Shaping a minibinder against a Saprospiraceae C40 family peptidase

The starting design is a 78-residue minibinder with four strands and a helix, set against a C40 family peptidase from Saprospiraceae, or possibly one domain of it. Every structure here is a model, and every verdict on binding comes from a computed assessment of the interface rather than a measurement.

Target: MDLLAPVQTSDGLKYLPFGSKLGNAEKTIIKNQSAERKMYEVSKILELVSKFENAPYLWGGKTILGMDCSGLMQLIHKPFSIDLPRNASQQEMAGDLITFGSHRAGDVAFFANENNKVVHVGILSSTDSIWHASGCVRLDGFILEGILNRDTDLISHRLYSIRRFA

Starting design: NDEIEMNVTITVRANDEELRVRIVFRFGDKEVTVDMVLDADGNFDMEIEGELDEEDRDLILALAMENFAEVLQEAANQ

Predicted starting complex, target first:
């Protein structure tokens, strides 16, 4: 039983949940799994976020199964007992303020428009790279000026602040 | 050090409004259910039912998110 099916739309080919026409599709998987008890670590949240690049980007283009930037932050932080508010501007008011140059993997960067209103957010995978949702979950460059889009080599979002939640 | 063996039951429901993944973890004499929903607008919600001790919490949540990501990846390959 397939969970997603291709559907031709006015905006091109998109993938929708199977069963859309009939209401529901359902699948059950039973397995054994072994695991070790571990504490939260920055490497674990970064591994988690990396899994979503392949999934959302492949499944619905940019709109149906995509996540917005602040929703992605909520999603990846929730397993680690960090409950973030829904909007990026609210998220920016939390955590410890970090100066550019003192930032590290796991820090969260916020980006503002020309009126200094926070409109975007992402999580640093290193001192010079960032995971964020912009059409899809993607990994791009991070420099003082902001996010350096790896496809266009242009600054797509202007840096406002950096916060450390954990 | 210590590994925990778990029986995991994953139920996936999908329609044109949402993808819902319910995971039941059974280990030792415990049973924990994690119910996750991703809607078409990208909003994500998660509810946890059952006895979830603090020592198990991060493990169960990490496993739930890993299984959720695998469901998303499997769906993309169809």
């Amino acid at each position: 039983m397939d969970l997603l099916a291709p559907v031709q739309t006015s905006d091109g080919l998109k993938y929708l949940p199977f069963g859309s026409k009939l209401g529901n599709a359902e699948k059950t998987i039973i397995k054994n799994q072994s695991a070790e008890r571990k504490m939260y670590e920055v490497s674990k949240i970064l591994e988690l976020v990396s899994k979503f690049e392949n999934a959302p980007y492949l499944w619905g283009g940019k709109t149906i199964l995509g996540m917005d930037c602040s929703g992605l932050m909520q999603l990846i932080h929730k397993p680690f007992s960090i409950d973030l508010p829904r909007n990026a501007s609210q998220q920016e008011m939390a955590g410890d303020l970090i100066t550019f140059g003192s930032h590290r993997a796991g820090d969260v960067a916020f980006f503002a428009n020309e009126n200094n209103k926070v409109v975007h957010v992402g999580i640093l995978s290193s001192t010079d790279s960032i995971w964020h949702a912009s059409g899809c979950v993607r990994l791009d460059g991070f420099i003082l000026e902001g996010i350096l889009n790896r496809d266009t080599d242009l600054i797509s979002h202007r840096l406002y602040s950096i916060r450390r939640f954990a | 050090n210590d590994e925990i063996e778990m029986n995991v039951t994953i139920t996936v429901r999908a329609n044109d409004e949402e993808l819902r993944v319910r995971i039941v973890f059974r280990f030792g004499d415990k049973e924990v259910t994690v119910d996750m929903v991703l809607d078409a607008d990208g909003n994500f919600d998660m509810e946890i039912e059952g006895e979830l001790d603090e020592e198990d919490r991060d493990l169960i949540l990490a496993l739930a998110m890993e299984n959720f990501a695998e469901v998303l990846q499997e769906a993309a390959n169809q």

The binder's first strand pairs, backbone to backbone, with the target strand running from Ala25 to Ala35. Its helix lies across target Leu48, Lys51, Phe52, Leu75 and Pro79, with acidic side chains reaching target Lys31, Arg37 and Lys51. All changes are to the binder, and each mutant is compared with the parent, the best design so far.

We begin with Leu72 to Gly, removing a helix side chain that packs on target Phe52. The ranking is about the same, and the parent stays. Glycine only grazes target Leu58 and Trp59, and binder Gln73 leaves target Ala55, so these contacts seem dispensable here.

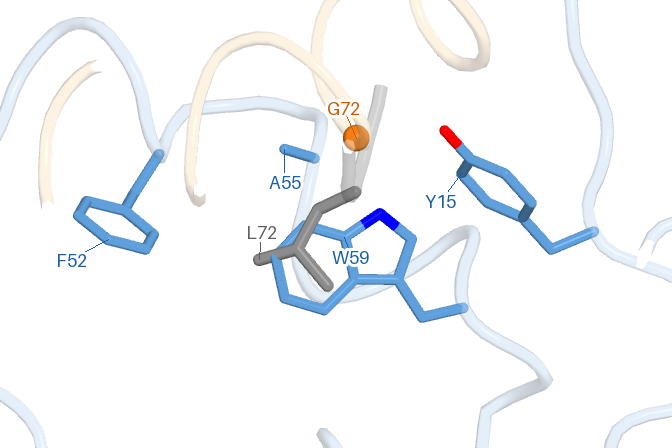
Leu72 to Gly near target Phe52, Ala55 and Trp59, with the old side chain gray, the new one orange and target residues blue. Dashes in these pictures mark polar contacts in a single prediction; the text follows the consensus of the predictions, so the two can differ.

The next mutant combines Glu3 to Ile, Val12 to Ile, Asp58 to Gln and Ala75 to Val. Glu3 sits near the like-charged target Glu36, Val12 and Ala75 touch target Leu3, and Asp58 brushes target Tyr40. The set is expected to enhance affinity and becomes the parent. Gln58 and binder Ala62 now pack on Tyr40, and binder Asp2 extends the backbone pairing to target Arg37, although the Leu3 contacts go. Relief of the repulsion at position 3 is plausible, but no change is isolated.

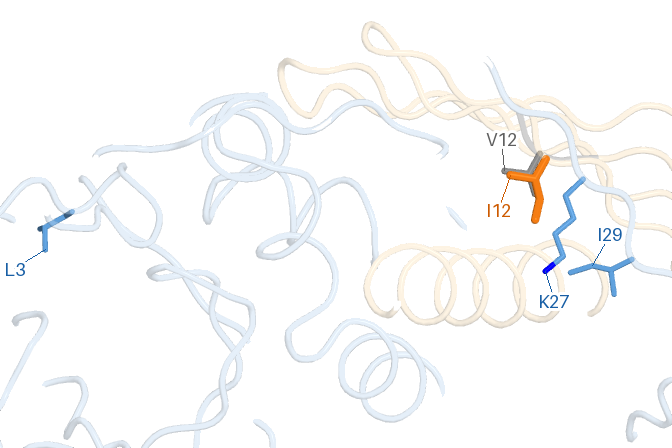
Val12 to Ile, with target Leu3, Lys27 and Ile29.

Then come Asp2 to Gln, Glu5 to Ala, Glu18 to Asp and Leu63 to Ile. The old residues respectively pair with target Arg37, hydrogen-bond to target Ser34, skim target Phe18 and pack on target Ala35. This mutant ranks worse. Gln2 and Ile63 keep their partners, but Ala5 cannot make the Ser34 bond, and binder Asn67 loses its bond to target Gln33. Those losses along the target strand may be the cost.

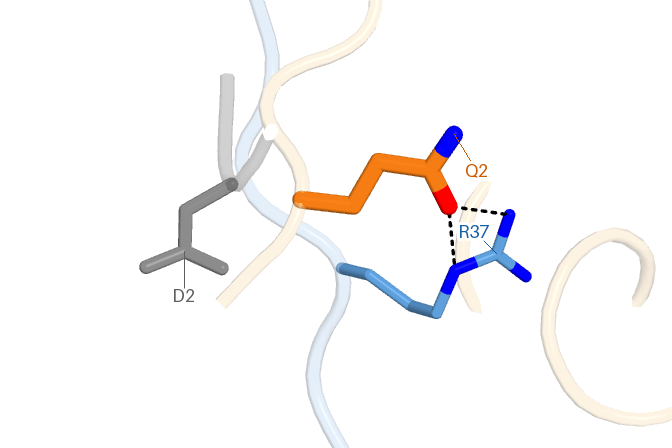
Asp2 to Gln beside target Arg37.

Ala40 to Asp alters a loop residue that lightly touches target Lys62 and Thr63. Predicted affinity is essentially unchanged, so the parent is retained. The aspartate only brushes target Ile64, suggesting a peripheral position.

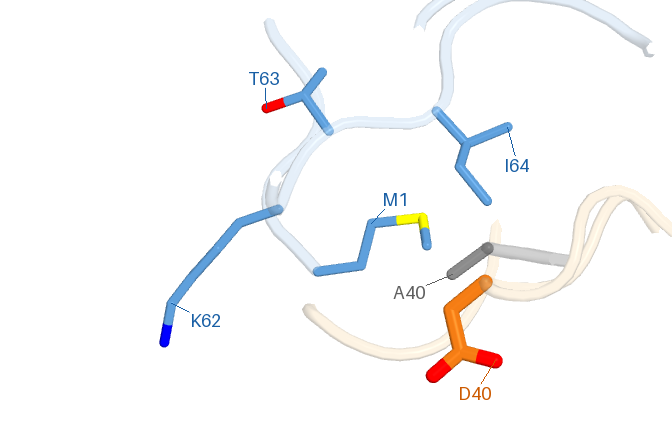
Ala40 to Asp, with target Lys62, Thr63 and Ile64.

Ala69 to Asn replaces a small helix residue tucked against target Lys51 and Phe52. The change is expected to hurt. Asparagine hydrogen-bonds to the Lys51 backbone and still meets Phe52, but binder Phe68 and Leu72 both come off that ring. A larger, polar group probably disturbs the close fit of the helix.

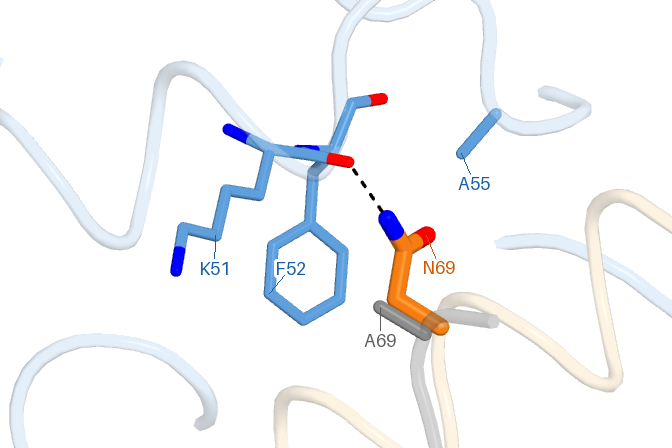
Ala69 to Asn against target Lys51, Phe52 and Ala55.

On the fourth strand, Met46 packs on target Lys78 and Pro79, and the change is Met46 to Gln. It ranks better and is carried forward. Glutamine keeps only the Lys78 contact, and binder Phe68 leaves target Phe52. An amide may be comfortable beside a lysine, but the contacts do not explain the gain.

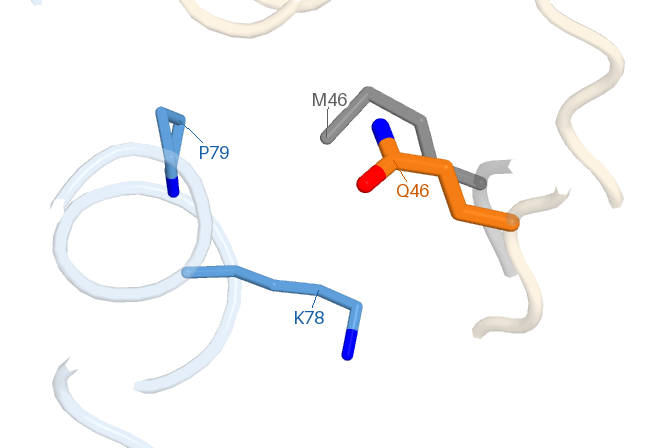
Met46 to Gln, with target Lys78 and Pro79.

Glu18 to Ile, Ala40 to Glu, Gln46 to Met and Ala69 to Glu arrive together. The first two old residues make little or no contact, while Gln46 rests on target Lys78 and Ala69 on target Lys51 and Phe52. The combination is expected to reduce affinity sharply. The pose shifts, Met46 has no steady partner, and both Glu69 and binder Leu72 are off Phe52. Crowding at 69 would fit the asparagine result, though the reversal at 46 may contribute.

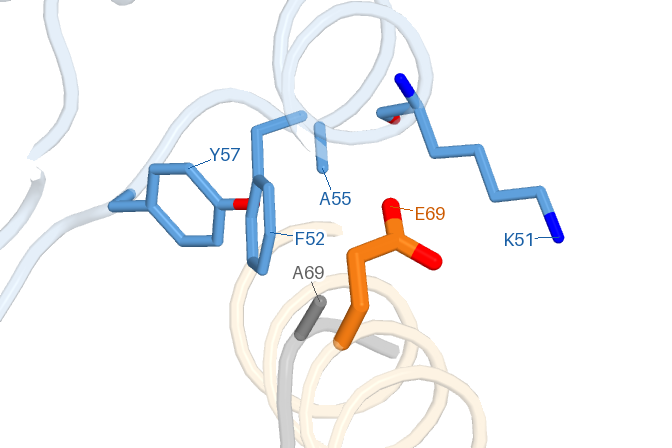
Ala69 to Glu near target Lys51, Phe52 and Ala55.

Asn67 to Glu changes a helix residue that hydrogen-bonds to target Lys31 and Gln33. The mutant ranks worse. Glu67 forms a salt bridge with Lys31, but the Gln33 bond goes, as does binder Glu70's bridge to the same lysine. The new charge appears merely to replace an existing pairing, at the price of a hydrogen bond.

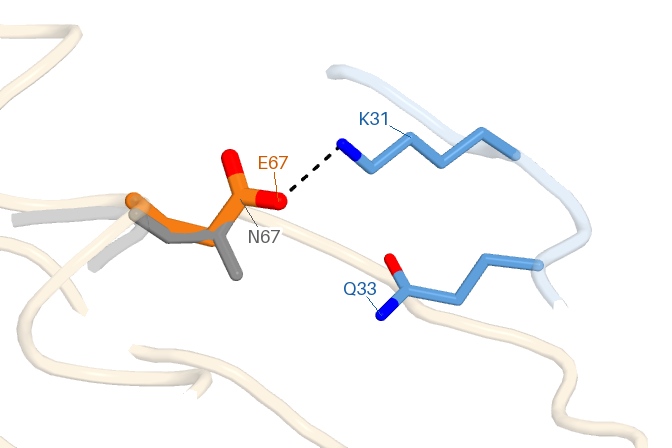
Asn67 to Glu beside target Lys31 and Gln33.

Another mutant carries Asp2 to Asn, Phe44 to His, Ala62 to Pro and Glu66 to Lys. In the parent, Asp2 forms a salt bridge with target Arg37, Phe44 packs on target Leu75 and Lys78, and Ala62 and Glu66 graze target Leu48. It ranks far worse, and the model cannot place the binder with confidence. With no contacts to read, I can only suspect the proline in mid-helix, the more polar ring at 44, or a new positive charge near target Lys51.

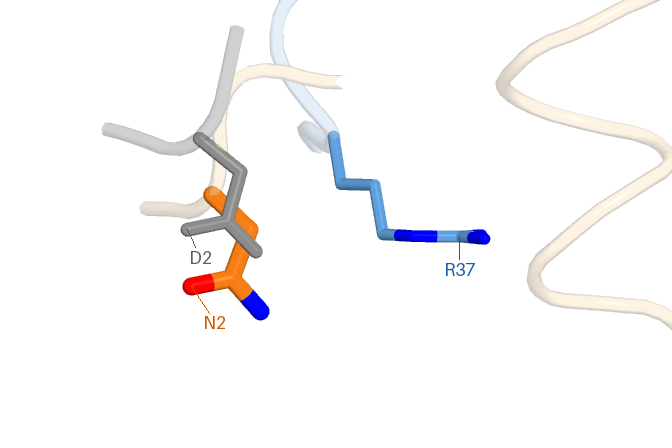
Asp2 to Asn, with target Arg37.

Next are Glu17 to Ala, Glu18 to Leu, Asp56 to Val and Leu72 to Gln. Neither glutamate has a steady partner, whereas Asp56 bridges to target Arg37 and Leu72 packs on target Phe52. Together they are expected to hurt badly. All four new side chains make only glancing contact, though binder Glu55 picks up Arg37. Since glycine was tolerated at 72, lost leucine packing is unlikely to be the whole story, and losing Asp56 may matter.

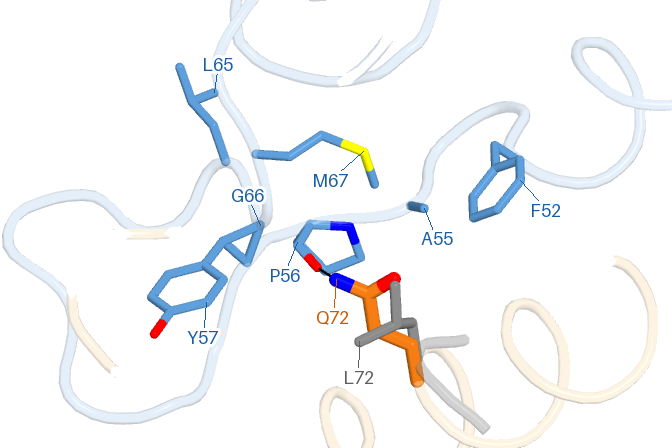
Leu72 to Gln near target Phe52, Pro56 and Met67.

At the binder's N-terminal end we have Asp2 to Asn, Ile3 to Asp, Asn7 to Thr and Val8 to Ile. The old residues respectively bridge to target Arg37, pack on target Glu36, brush target Asn32 and pair with target Lys31. A reduction in affinity is expected. Thr7 gains a hydrogen bond to Asn32 and Ile8 packs on target Gln33, but the salt bridge from position 2 is gone and Asp3 puts an acid beside Glu36 again. Charge is the likely problem.

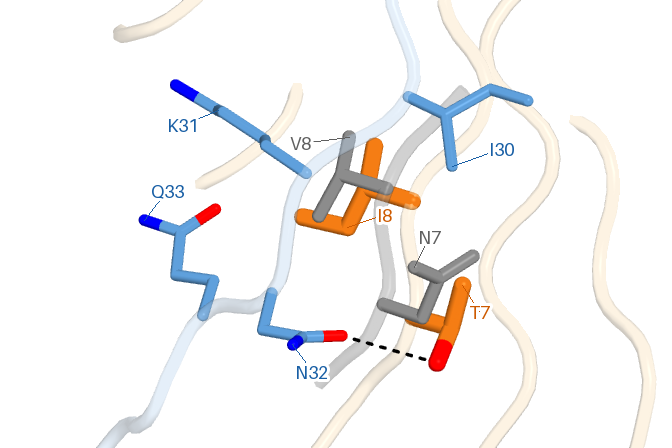
Val8 to Ile and Asn7 to Thr along target Ile30 to Gln33.

Thr9 to Val, Asn15 to Ile, Asp41 to Gln and Met65 to Tyr follow. Thr9 skims target Ile30, Asn15 and Asp41 hydrogen-bond to target Asn24 and Arg86 respectively, and Met65 nestles among target Leu48, Phe52, Leu75 and Pro79. This ranks far below the parent. Val9 packs on Ile30, but both hydrogen bonds disappear and Tyr65 misses Phe52. A rigid ring with a hydroxyl may fit this hydrophobic patch less well than flexible methionine, though its share is uncertain.

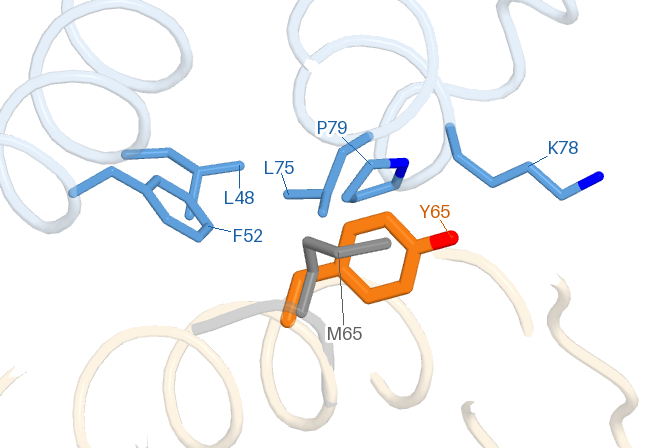
Met65 to Tyr among target Leu48, Phe52, Leu75 and Pro79.

Now take Ile4 to Phe, Thr9 to Ile, Ala62 to Val and Gln73 to Lys. Ile4 packs on target Arg37, Thr9 and Ala62 make only light contact, and Gln73 bonds to the backbone of target Lys51 and Glu53. These changes are expected to help, and the mutant takes over as parent. Phe4 covers target Ala35 as well as Arg37, Ile9 packs on target Ile30, and Val62 reaches target Lys44 and Phe80. Lys73 keeps the Lys51 bond and rests on target Ala55. Fuller packing on both strand and helix probably accounts for the collective gain.

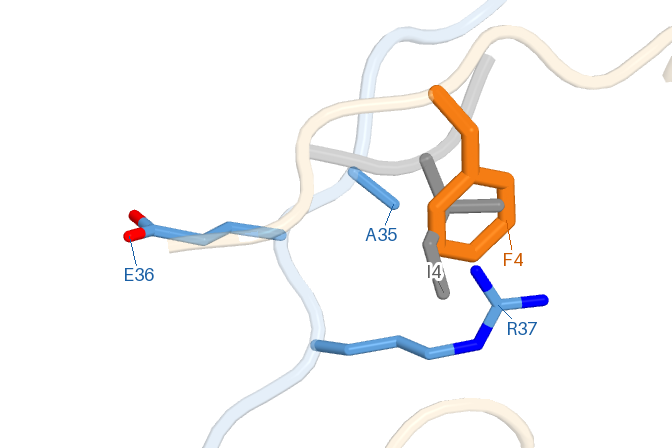
Ile4 to Phe, with target Ala35, Glu36 and Arg37.

Ala14 to Gly, Leu19 to Val, Glu54 to Tyr and Lys73 to Ala make up the next mutant. Ala14 pairs with target Ala25 and touches target Phe18, Leu19 packs on target Trp59, Glu54 grazes target Ser81, and Lys73 holds target Lys51 and Ala55. The ranking drops. Val19 still meets Trp59, but Gly14 loses the pairing, and neither Tyr54 nor Ala73 has a steady partner. Flexible glycine may fray the strand end while the helix also loses its hold at 73.

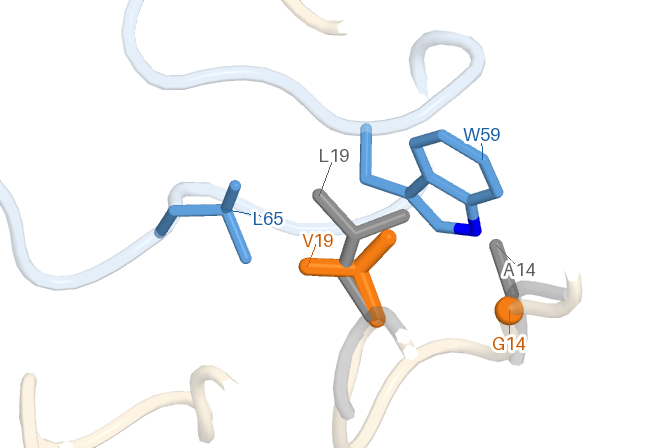
Ala14 to Gly and Leu19 to Val near target Trp59 and Leu65, with the old binder laid onto the new pose.

Asn7 to Asp changes a strand residue in loose contact with target Ile30, Lys31 and Asn32. No real difference in affinity is expected, and it is not adopted. Asp7 hydrogen-bonds to Asn32 while binder Thr11 loses target Glu26, perhaps an even trade.

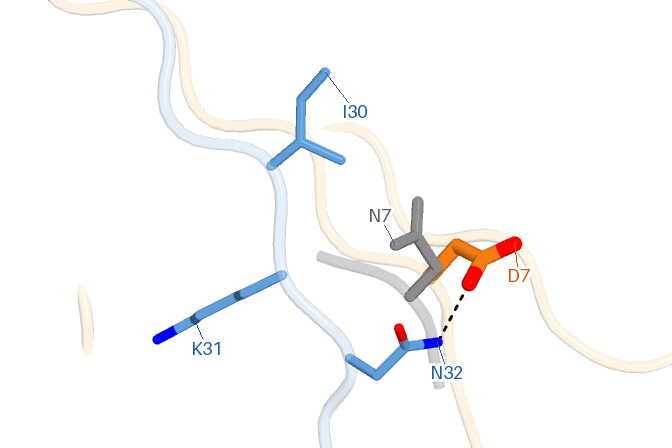
Asn7 to Asp beside target Ile30, Lys31 and Asn32.

Asp2 to Asn and Asn7 to Asp return alongside Glu17 to Leu and Gln46 to Phe. Asp2 bridges to target Arg37, Asn7 and Glu17 barely reach the target, and Gln46 packs on target Lys78. This ranks level with the parent, which stands. Asn2 keeps the backbone pairing, Asp7 bonds to target Asn32, and Phe46 packs on Lys78. Unless the changes offset each other, neither the charge at 2 nor the amide at 46 is essential.

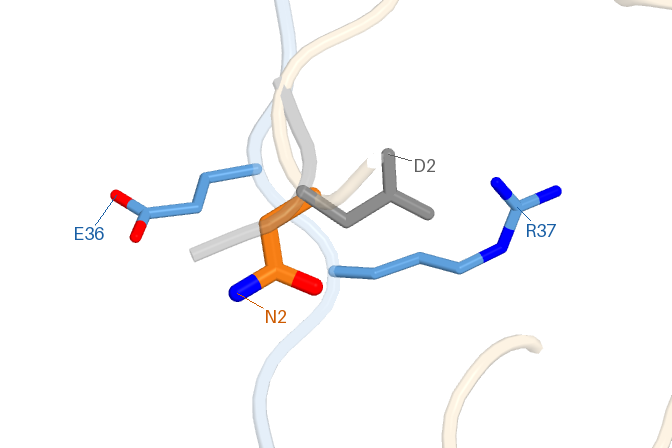
Asp2 to Asn near target Glu36 and Arg37, with the old binder laid onto the new pose.

The best design is therefore the mutant that introduced Phe4, Ile9, Val62 and Lys73, inheriting Ile3, Ile12, Gln46, Gln58 and Val75. It ranks far better than the start, with a confidently predicted interface.

Final design: NDIFEMNVIITIRANDEELRVRIVFRFGDKEVTVDMVLDADGNFDQEIEGELDEEDRQLILVLAMENFAEVLKEVANQ

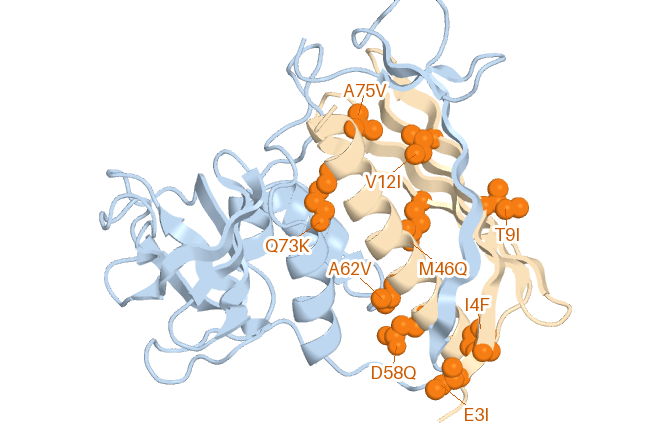
The final complex, target pale blue and binder pale orange, with side chains that differ from the start as orange spheres.

For this target, the predictions favor unbroken backbone pairing from binder residue 2 to 14, along target Arg37 to Ala25, with hydrophobic side chains at 3, 4 and 9. On the helix they favor valine at 62, methionine at 65 in the patch around target Leu48 and Leu75, and a small alanine at 69 against target Phe52. Around that core, the best model has Phe44 on target Leu75, Asp56 at target Arg37, Gln58 on target Tyr40 and a long polar residue at 73. Much of this comes from combined changes, and the clearest single lessons are to keep Ala69 and Asn67 and to prefer glutamine over methionine at 46. The predictions argue against a larger polar residue at 69 or an acid at 67 and, more tentatively, against an acid facing target Glu36, glycine at the end of the paired strand, tyrosine at 65 and proline in the helix.